A phenylalanine on the target's first helix offers its ring to a binder, at one end of a site that continues along an extended, proline-rich segment to a helix bearing leucine and lysine. The target is a helix-turn-helix type 11 domain-containing protein from Pseudomonadota.

Target sequence: MKRDARLFDIVQVLRDGRLHTAGELARALGVSTRTIWRDMEMLAATGIPVTGERGLGYLLRAPLMLPPTMLTPEELEALIEGLRHVGQDGHPNARAARSLLYKVATLLPQTGIDPDPKDN

The starting design, a 94-residue minibinder: ELIVERLDDDNRLLVYYDDDDDARAIVDYDKENGELYFLFLYRIKKNGKVFYVLFLLATSVPIDNFDDLVDIAKFFFYFADQLVKEEYDDDDDQ

Modelled complex:
Amino acid sequence: MKRDARLFDIVQVLRDGRLHTAGELARALGVSTRTIWRDMEMLAATGIPVTGERGLGYLLRAPLMLPPTMLTPEELEALIEGLRHVGQDGHPNARAARSLLYKVATLLPQTGIDPDPKDN
Amino acid sequence: ELIVERLDDDNRLLVYYDDDDDARAIVDYDKENGELYFLFLYRIKKNGKVFYVLFLLATSVPIDNFDDLVDIAKFFFYFADQLVKEEYDDDDDQ
């Protein structure tokens, strides 16, 4: 589990959104800069949105990334109600809202969420 | 054991451990645009109350075959599971 744990630790360092050099990462993780270069190639190949170069440094960028966010049951209910509203006919994001509602229903099967707000 | 189920949509996967009812993820891959969407949801119980931890990632990655999609989905699930545990202390409460 050495590489997966190291890759996770690298991402944790990059979470601050700042530029980090290979030397900083190597010191933080107790590895060589060549190991960091290979790790960055692996992260990019798996789709983790890192950017940078060996001589300049690395940073984590995501086109869209929501970090772990805790929701109360009431907040989740409000989210679902909002998705049902947006999912009604005529809204430009109706298809996206219905798709997300289906995903939530799949992830939380015990909630009894009805993902079909349109036709009966 | 880490389970990957193909849902009725062609490019949608459900990912979870077979002995864990609290962590689930859906992976969508838009093959036309090379975009992967990952939604992870974790149910946590504190002092008899239920809370939900949500993690979302959207990224562009070229995936040419289903086995690679499964491998990437497993890695993202591992990553999300570790990140949530670090943030919300399932391992560190002890």

Nothing here is measured in a lab: the structures are predicted, and every effect is judged from the computed interface.

The binder's fifth strand pairs, backbone to backbone, with the target between Leu64 and Leu71. Its helix covers target Phe8 and the patch around Thr46 and Ile48, while its third and fourth strands lie against target Lys103 and Leu107. Every replacement is made in the binder, and each variant is built from and compared with the current lead, the best design so far.

The first variant changes Lys46 to Arg on the fourth strand, where the lysine only grazes target Met70. Predicted binding is about the same, and the starting design remains the lead. The arginine finds no lasting partner, so this exchange of positive side chains is probably too peripheral to matter.

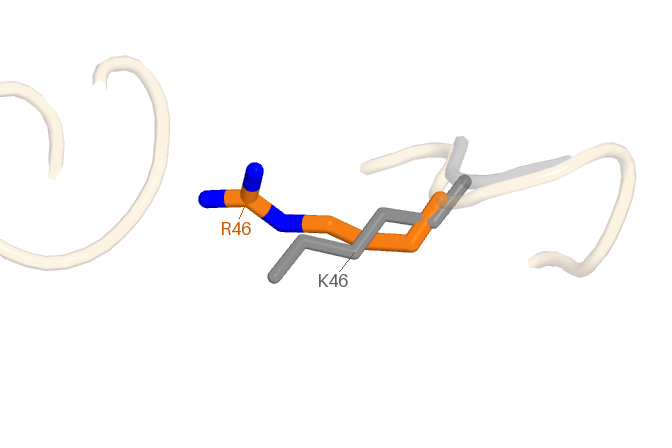
Lys46 to Arg, with the old binder laid onto the new pose, the old side chain gray and the new one orange; target residues, blue in close-ups, are too distant to be drawn here. In every panel, a dashed line is a polar contact in that particular model; a bond that most other predictions lack is treated as absent in the text.

Two helix replacements come together, Phe76 to His and Gln82 to Arg. The phenylalanine rests on target Gly47 and Ile48, the glutamine on target Phe8. Predicted affinity increases greatly, and this variant becomes the current lead. His76 stays against Ile48 and adds a hydrogen bond to the backbone of target Thr46, while Arg82 keeps Phe8 and forms a salt bridge with target Asp9. Adding polar bonds while retaining packing plausibly explains the gain, though neither replacement can be credited alone.

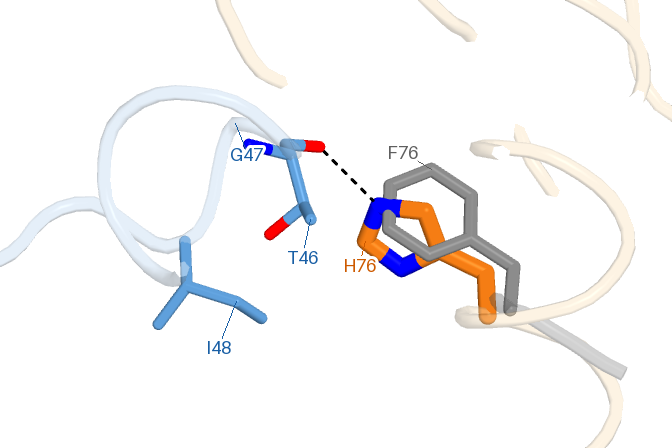
Phe76 to His, beside target Thr46, Gly47 and Ile48.

Next is Glu87 to Thr. This helix glutamate pairs with target Arg15 in the starting design, but in the current lead it merely brushes target Pro68. Predicted affinity holds level, and the lead stays. Threonine brushes the same proline, suggesting there is little here to lose.

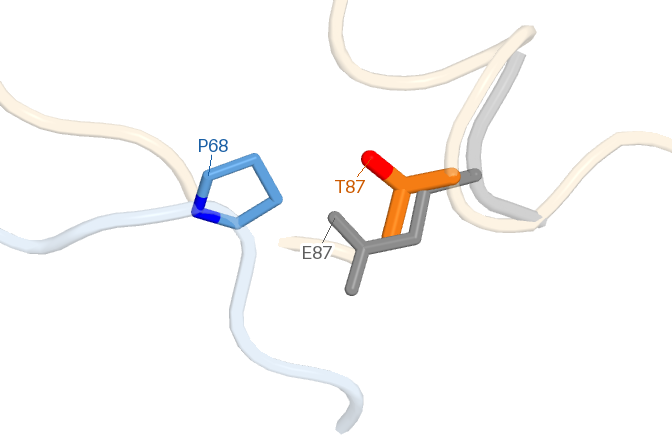
Glu87 to Thr, near target Pro68.

Changing Tyr78 to Phe and Tyr88 to Phe removes two hydroxyls. Tyr78, on the helix, lies against target Asp4 and Ala5; Tyr88, in the following loop, covers target Pro68 and Met70 and hydrogen-bonds to the proline's backbone. The variant is about as likely to bind, by the model, and is not kept. Phe78 retains Asp4 and Phe88 retains its packing, but the hydrogen bond goes, as does the salt bridge from binder Arg82. Neither bond appears essential.

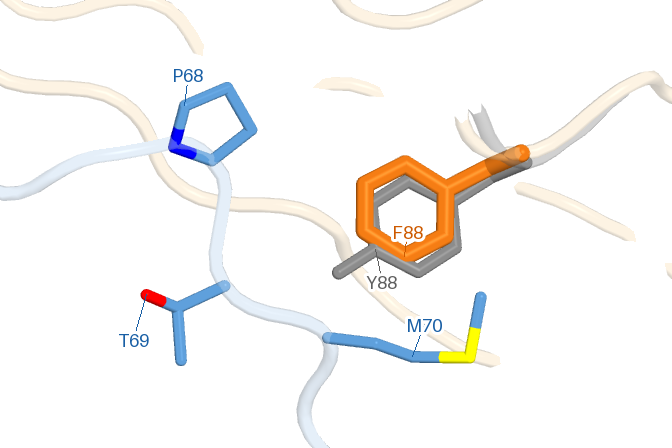
Tyr88 to Phe, with target Pro68, Thr69 and Met70.

Arg82 to Tyr replaces the helix residue that spans target Phe8 and Asp9. Predicted binding is weaker, so arginine stays. Tyrosine still meets Phe8 but cannot form the salt bridge, and farther away binder Ala58 loses its backbone hydrogen bond to target Leu64. Since the previous variant sheds the salt bridge without penalty, the disturbed strand pairing may be part of the cause.

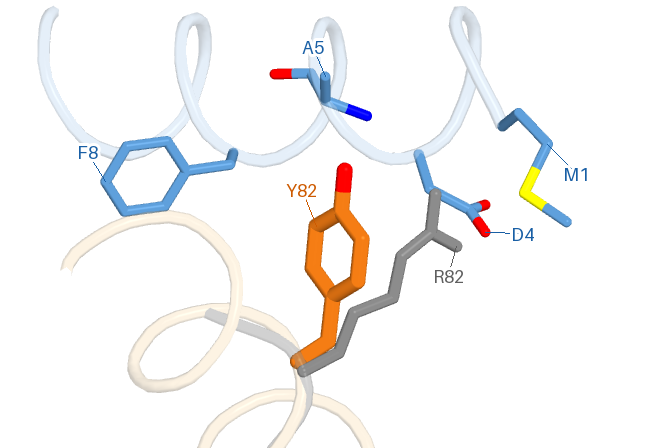
Arg82 to Tyr, with the old binder laid onto the new pose, near target Met1, Asp4, Ala5 and Phe8.

Another variant combines Phe38 to Val with Leu56 to Ala. Phe38, on the fourth strand, has no stable contact with the target; Leu56, on the fifth, meets target Leu66 through both side chain and backbone. The design is predicted to bind more tightly, and both replacements are carried forward. Val38 also lacks a target partner, and Ala56 keeps only the backbone hydrogen bond. The contacts do not explain the gain, but the leucine's packing seems dispensable.

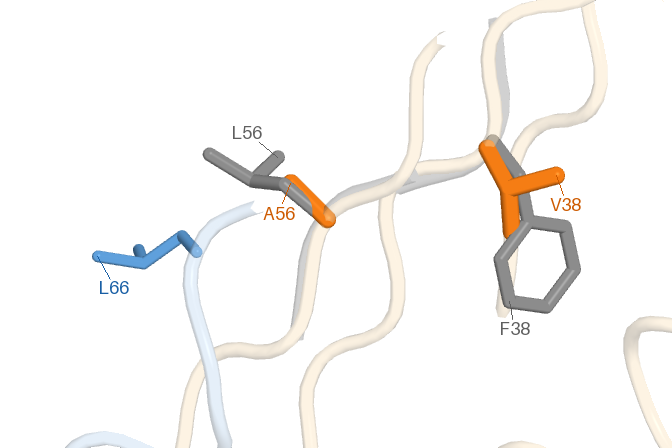
Leu56 to Ala and Phe38 to Val, with target Leu66.

On the second strand, Tyr17 to Leu alters a residue that just reaches target Met1. Predicted affinity is essentially unchanged, and the lead stands. Leucine makes no persistent contact, so that glancing touch probably contributes little.

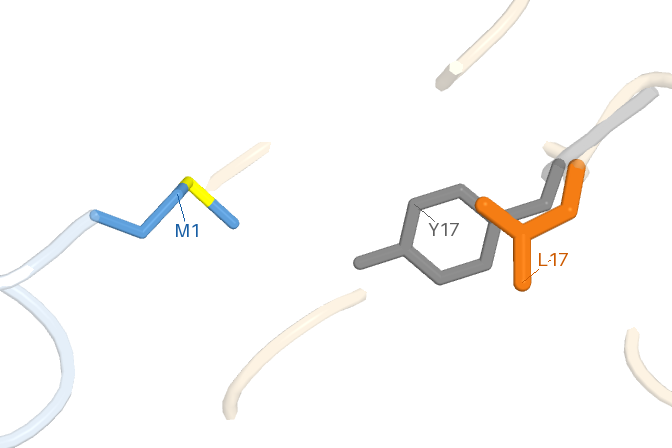
Tyr17 to Leu, near target Met1.

Arg12 to Tyr is paired with Leu57 to Val. Arg12, on the second strand, sits near the like charge of target Lys103, and Leu57, on the fifth, leans on target Pro63. This variant is far less likely to bind, by the model, and is dropped. Tyr12 removes the charge conflict but has no regular partner, Val57 only skims target Met65, and the backbone bond from binder Ala58 to target Leu64 is again among the losses. A loosened end of the strand pairing is a plausible cause, although either replacement could be responsible.

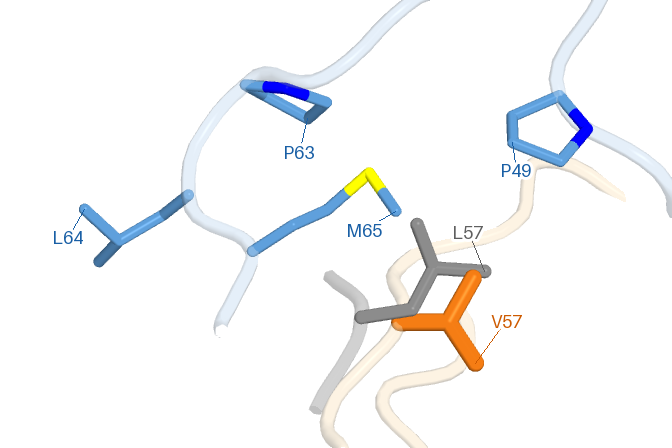
Leu57 to Val, with target Pro49, Pro63, Leu64 and Met65.

Leu14 to Val shortens a second-strand side chain resting on target Thr106. Predicted binding hardly moves, and leucine is retained. Valine scarcely reaches the threonine, and binder Arg24 loses its hydrogen bond to that residue's backbone, which suggests that both contacts are secondary.

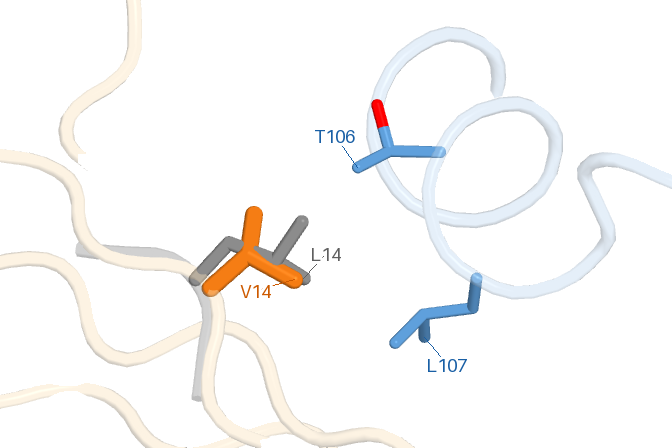
Leu14 to Val, beside target Thr106 and Leu107.

Ala56 to Phe puts a ring where the current lead has only a backbone bond to target Leu66. The variant is predicted to bind about as tightly, so alanine stays. Phenylalanine preserves the bond and adds packing against target Leu64. With both a small and a large residue tolerated, the backbone seems to matter more here than side-chain size.

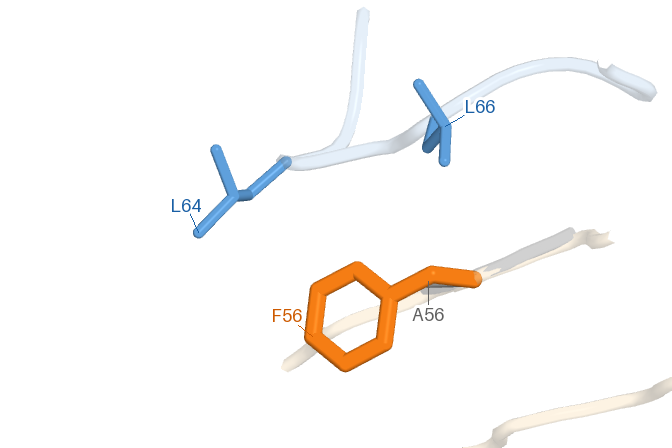
Ala56 to Phe, with target Leu64 and Leu66.

Back on the helix, Val84 to Ile accompanies Glu86 to Ala. The valine contacts target Pro68, and the glutamate lies against target Phe8. Predicted affinity decreases, and the pair is set aside. Ile84 still meets the proline, whereas Ala86 falls short of the ring. Less cover for Phe8 or extra bulk beside Pro68 could each account for the decline.

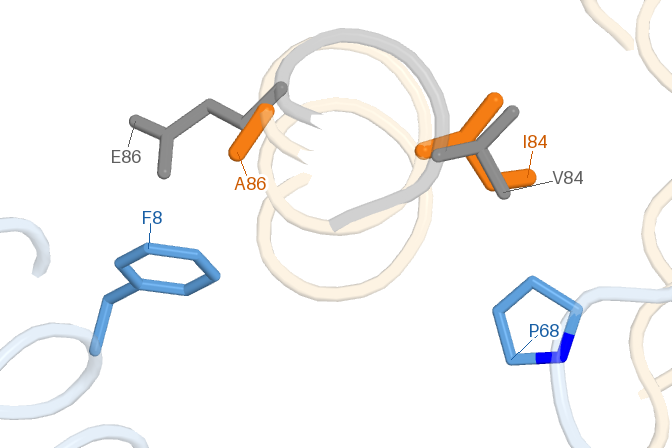
Val84 to Ile and Glu86 to Ala, with target Phe8 and Pro68.

Tyr88 to His changes the loop ring that sits on target Pro68 and Met70. By the model, binding is about equally likely, and the lead is unchanged. Histidine holds Met70 but not Pro68, perhaps affordably because several other binder residues surround that proline.

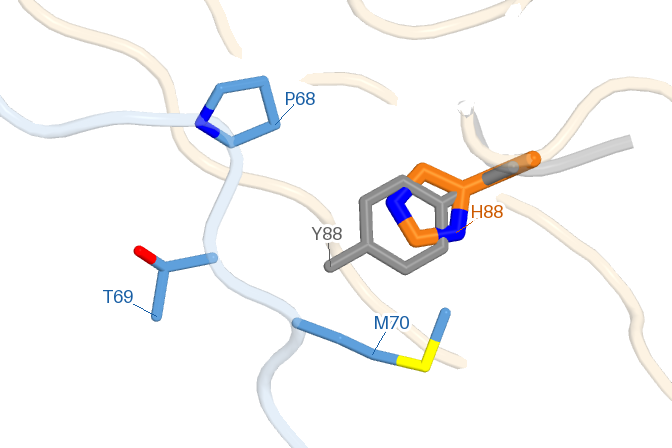
Tyr88 to His, beside target Pro68, Thr69 and Met70.

Leu14 to Ile comes with Arg43 to Leu. The leucine contacts target Thr106, and the arginine, on the fourth strand, lies along target Gln110. Predicted affinity stays much the same, and neither is adopted. Ile14 only grazes Thr106 and Gln110, and Leu43 grazes target Thr111, so this rim of the interface appears forgiving.

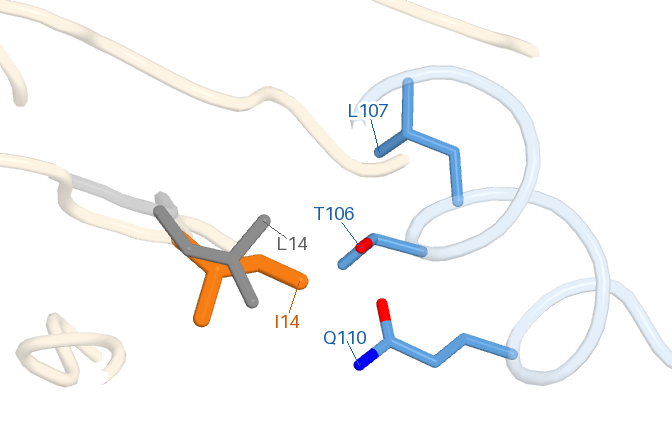
Leu14 to Ile, with target Thr106, Leu107 and Gln110.

Now consider Ile44 to Arg with Tyr78 to Glu. Ile44, on the fourth strand, brushes target Met70, while Tyr78 in the current lead covers target Met1, Asp4 and Ala5. The variant is predicted to bind more weakly and is discarded. Arg44 has no settled contact, and Glu78 puts a negative charge beside Asp4. Repulsion and lost ring packing would fit the earlier tolerance of Phe78, but fifth-strand contacts also slip, and Arg44 may share the blame.

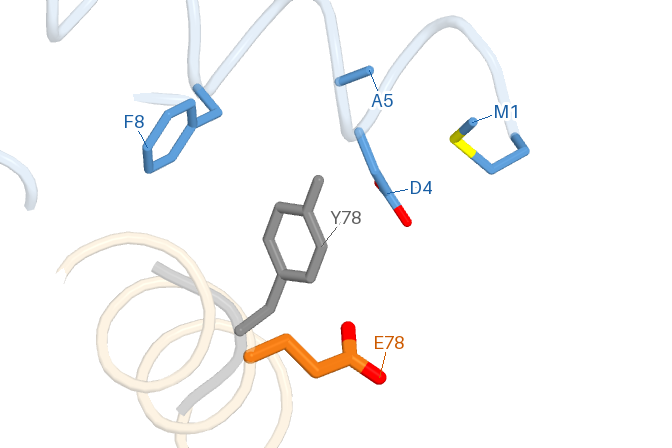
Tyr78 to Glu, near target Met1, Asp4, Ala5 and Phe8.

Ile26 to Thr affects a third-strand residue nestled against target Lys103, Thr106 and Leu107. There is no clear change in predicted binding, and isoleucine remains. Threonine keeps only Leu107, which may be the contact that matters most at this position.

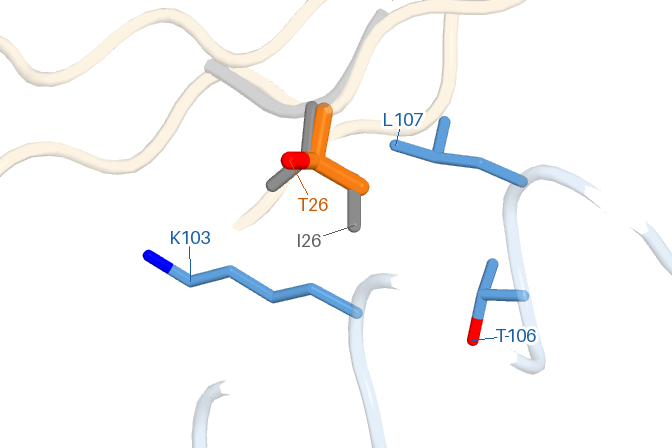
Ile26 to Thr, with target Lys103, Thr106 and Leu107.

Leu39 to Lys is combined with Tyr88 to Phe. Leu39, on the fourth strand, presses against target Lys103 and Leu107, and Tyr88 against target Pro68 and Met70. Predicted binding is much weaker, and the lead stands. Phe88 keeps its packing, but Lys39 loses Leu107 and brings a positive charge up to Lys103. The lysine is the likelier cause, given that Phe88 is tolerated in an earlier variant.

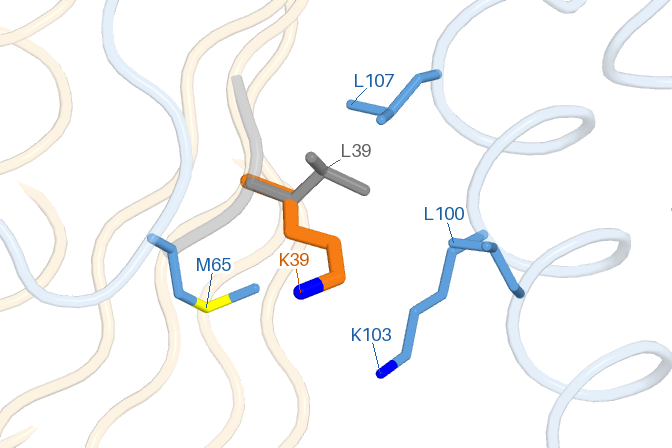
Leu39 to Lys, among target Met65, Leu100, Lys103 and Leu107.

Tyr52 to Ala removes a fifth-strand ring that contacts target Pro73, Leu76 and Leu108, at a position whose backbone pairs with target Leu71. Predicted affinity increases, making this the current lead. Alanine keeps the backbone bond, and new contacts appear elsewhere: binder Arg43 reaches target Leu108, binder Lys49 meets target Pro73, and binder Asp21 makes a backbone hydrogen bond to target Gln110. The bulky ring may have been keeping these neighbors from settling onto the target.

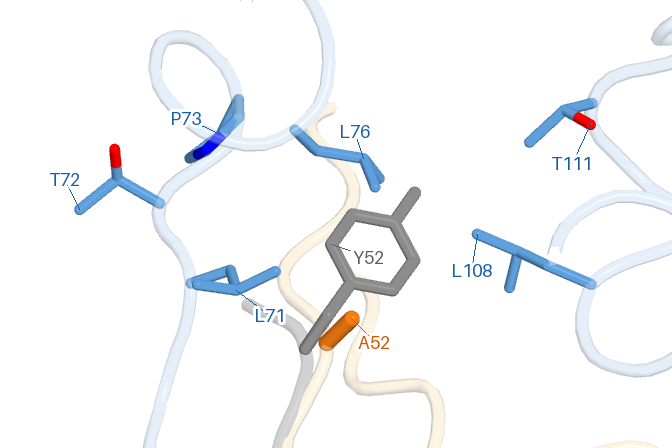
Tyr52 to Ala, with target residues including Leu71, Pro73, Leu76 and Leu108.

Tyr88 to Phe is then made alone, with the tyrosine still lying on target Pro68 and Met70. The variant is no more or less likely to bind, by the model, and tyrosine stays. Phenylalanine makes the same contacts, implying that the hydroxyl adds little and strengthening the case against Lys39.

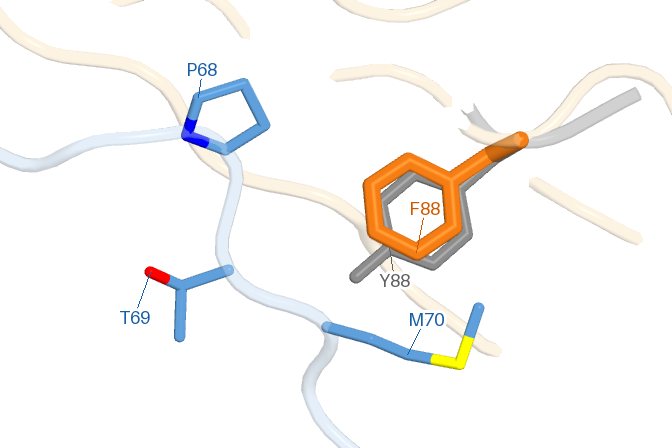
Tyr88 to Phe, against target Pro68, Thr69 and Met70.

Asp28 to Glu is joined by Phe55 to Tyr. Asp28, on the third strand, no longer holds its starting salt bridge to target Lys103; Phe55, on the fifth, contacts target Met65, Pro67 and Pro68. Predicted affinity is about level, and the pair is not taken up. Glu28 restores the salt bridge, while Tyr55 trades the old ring's partners for target Leu64. A gain and a loss may cancel, or both may be small.

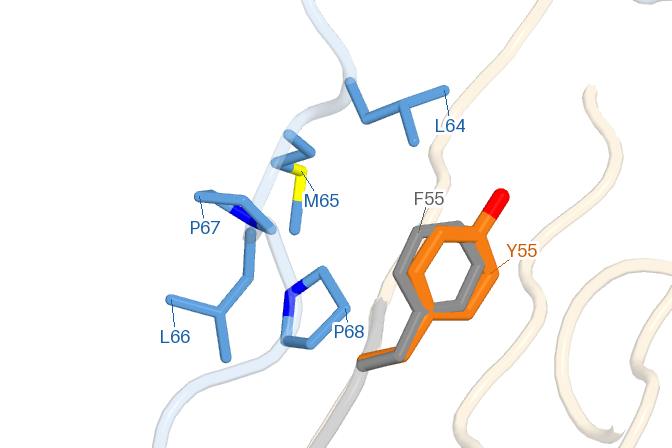
Phe55 to Tyr, alongside target Leu64 through Pro68.

The best design overall carries Phe38 to Val, Tyr52 to Ala, Leu56 to Ala, Phe76 to His and Gln82 to Arg. Its interface is modelled with confidence, and its predicted binding is far stronger than that of the starting design.

Final sequence: ELIVERLDDDNRLLVYYDDDDDARAIVDYDKENGELYVLFLYRIKKNGKVFAVLFALATSVPIDNFDDLVDIAKFHFYFADRLVKEEYDDDDDQ

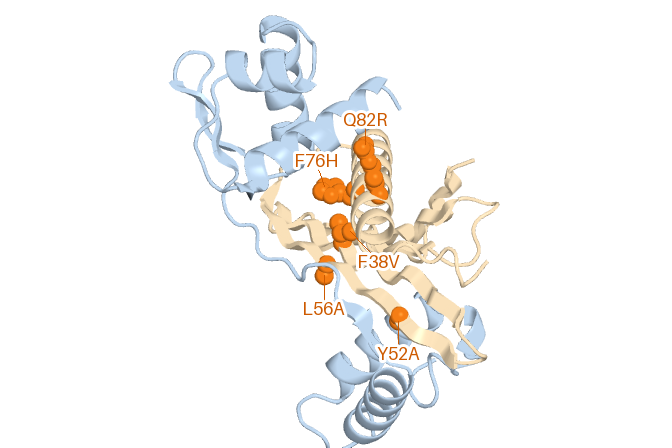
The whole final complex, with the target pale blue, the binder pale orange and side chains that differ from the start as orange spheres.

Against this target, the predictions favor a binder strand whose positions 52, 54, 56 and 58 pair with the backbone of target Leu71, Thr69, Leu66 and Leu64. Alanine is preferred to tyrosine at binder position 52, whereas 56 accepts either alanine or phenylalanine. On the binder helix, they favor His76 and Arg82 together, bonding to target Thr46 and Asp9, along with an aromatic ring at 78 and side chains at 79, 82, 83 and 86 long enough to surround target Phe8. On the binder sheet, they favor nonpolar residues such as Leu39 and Leu41 over target Leu107. Binder position 88 accepts tyrosine, phenylalanine or histidine against target Met70.

The features to avoid, inferred mostly from paired replacements, are a positive charge at binder position 39 beside target Lys103, a negative charge at binder position 78 beside target Asp4, reduced cover for target Phe8, and changes that unfasten the strand pairing at target Leu64.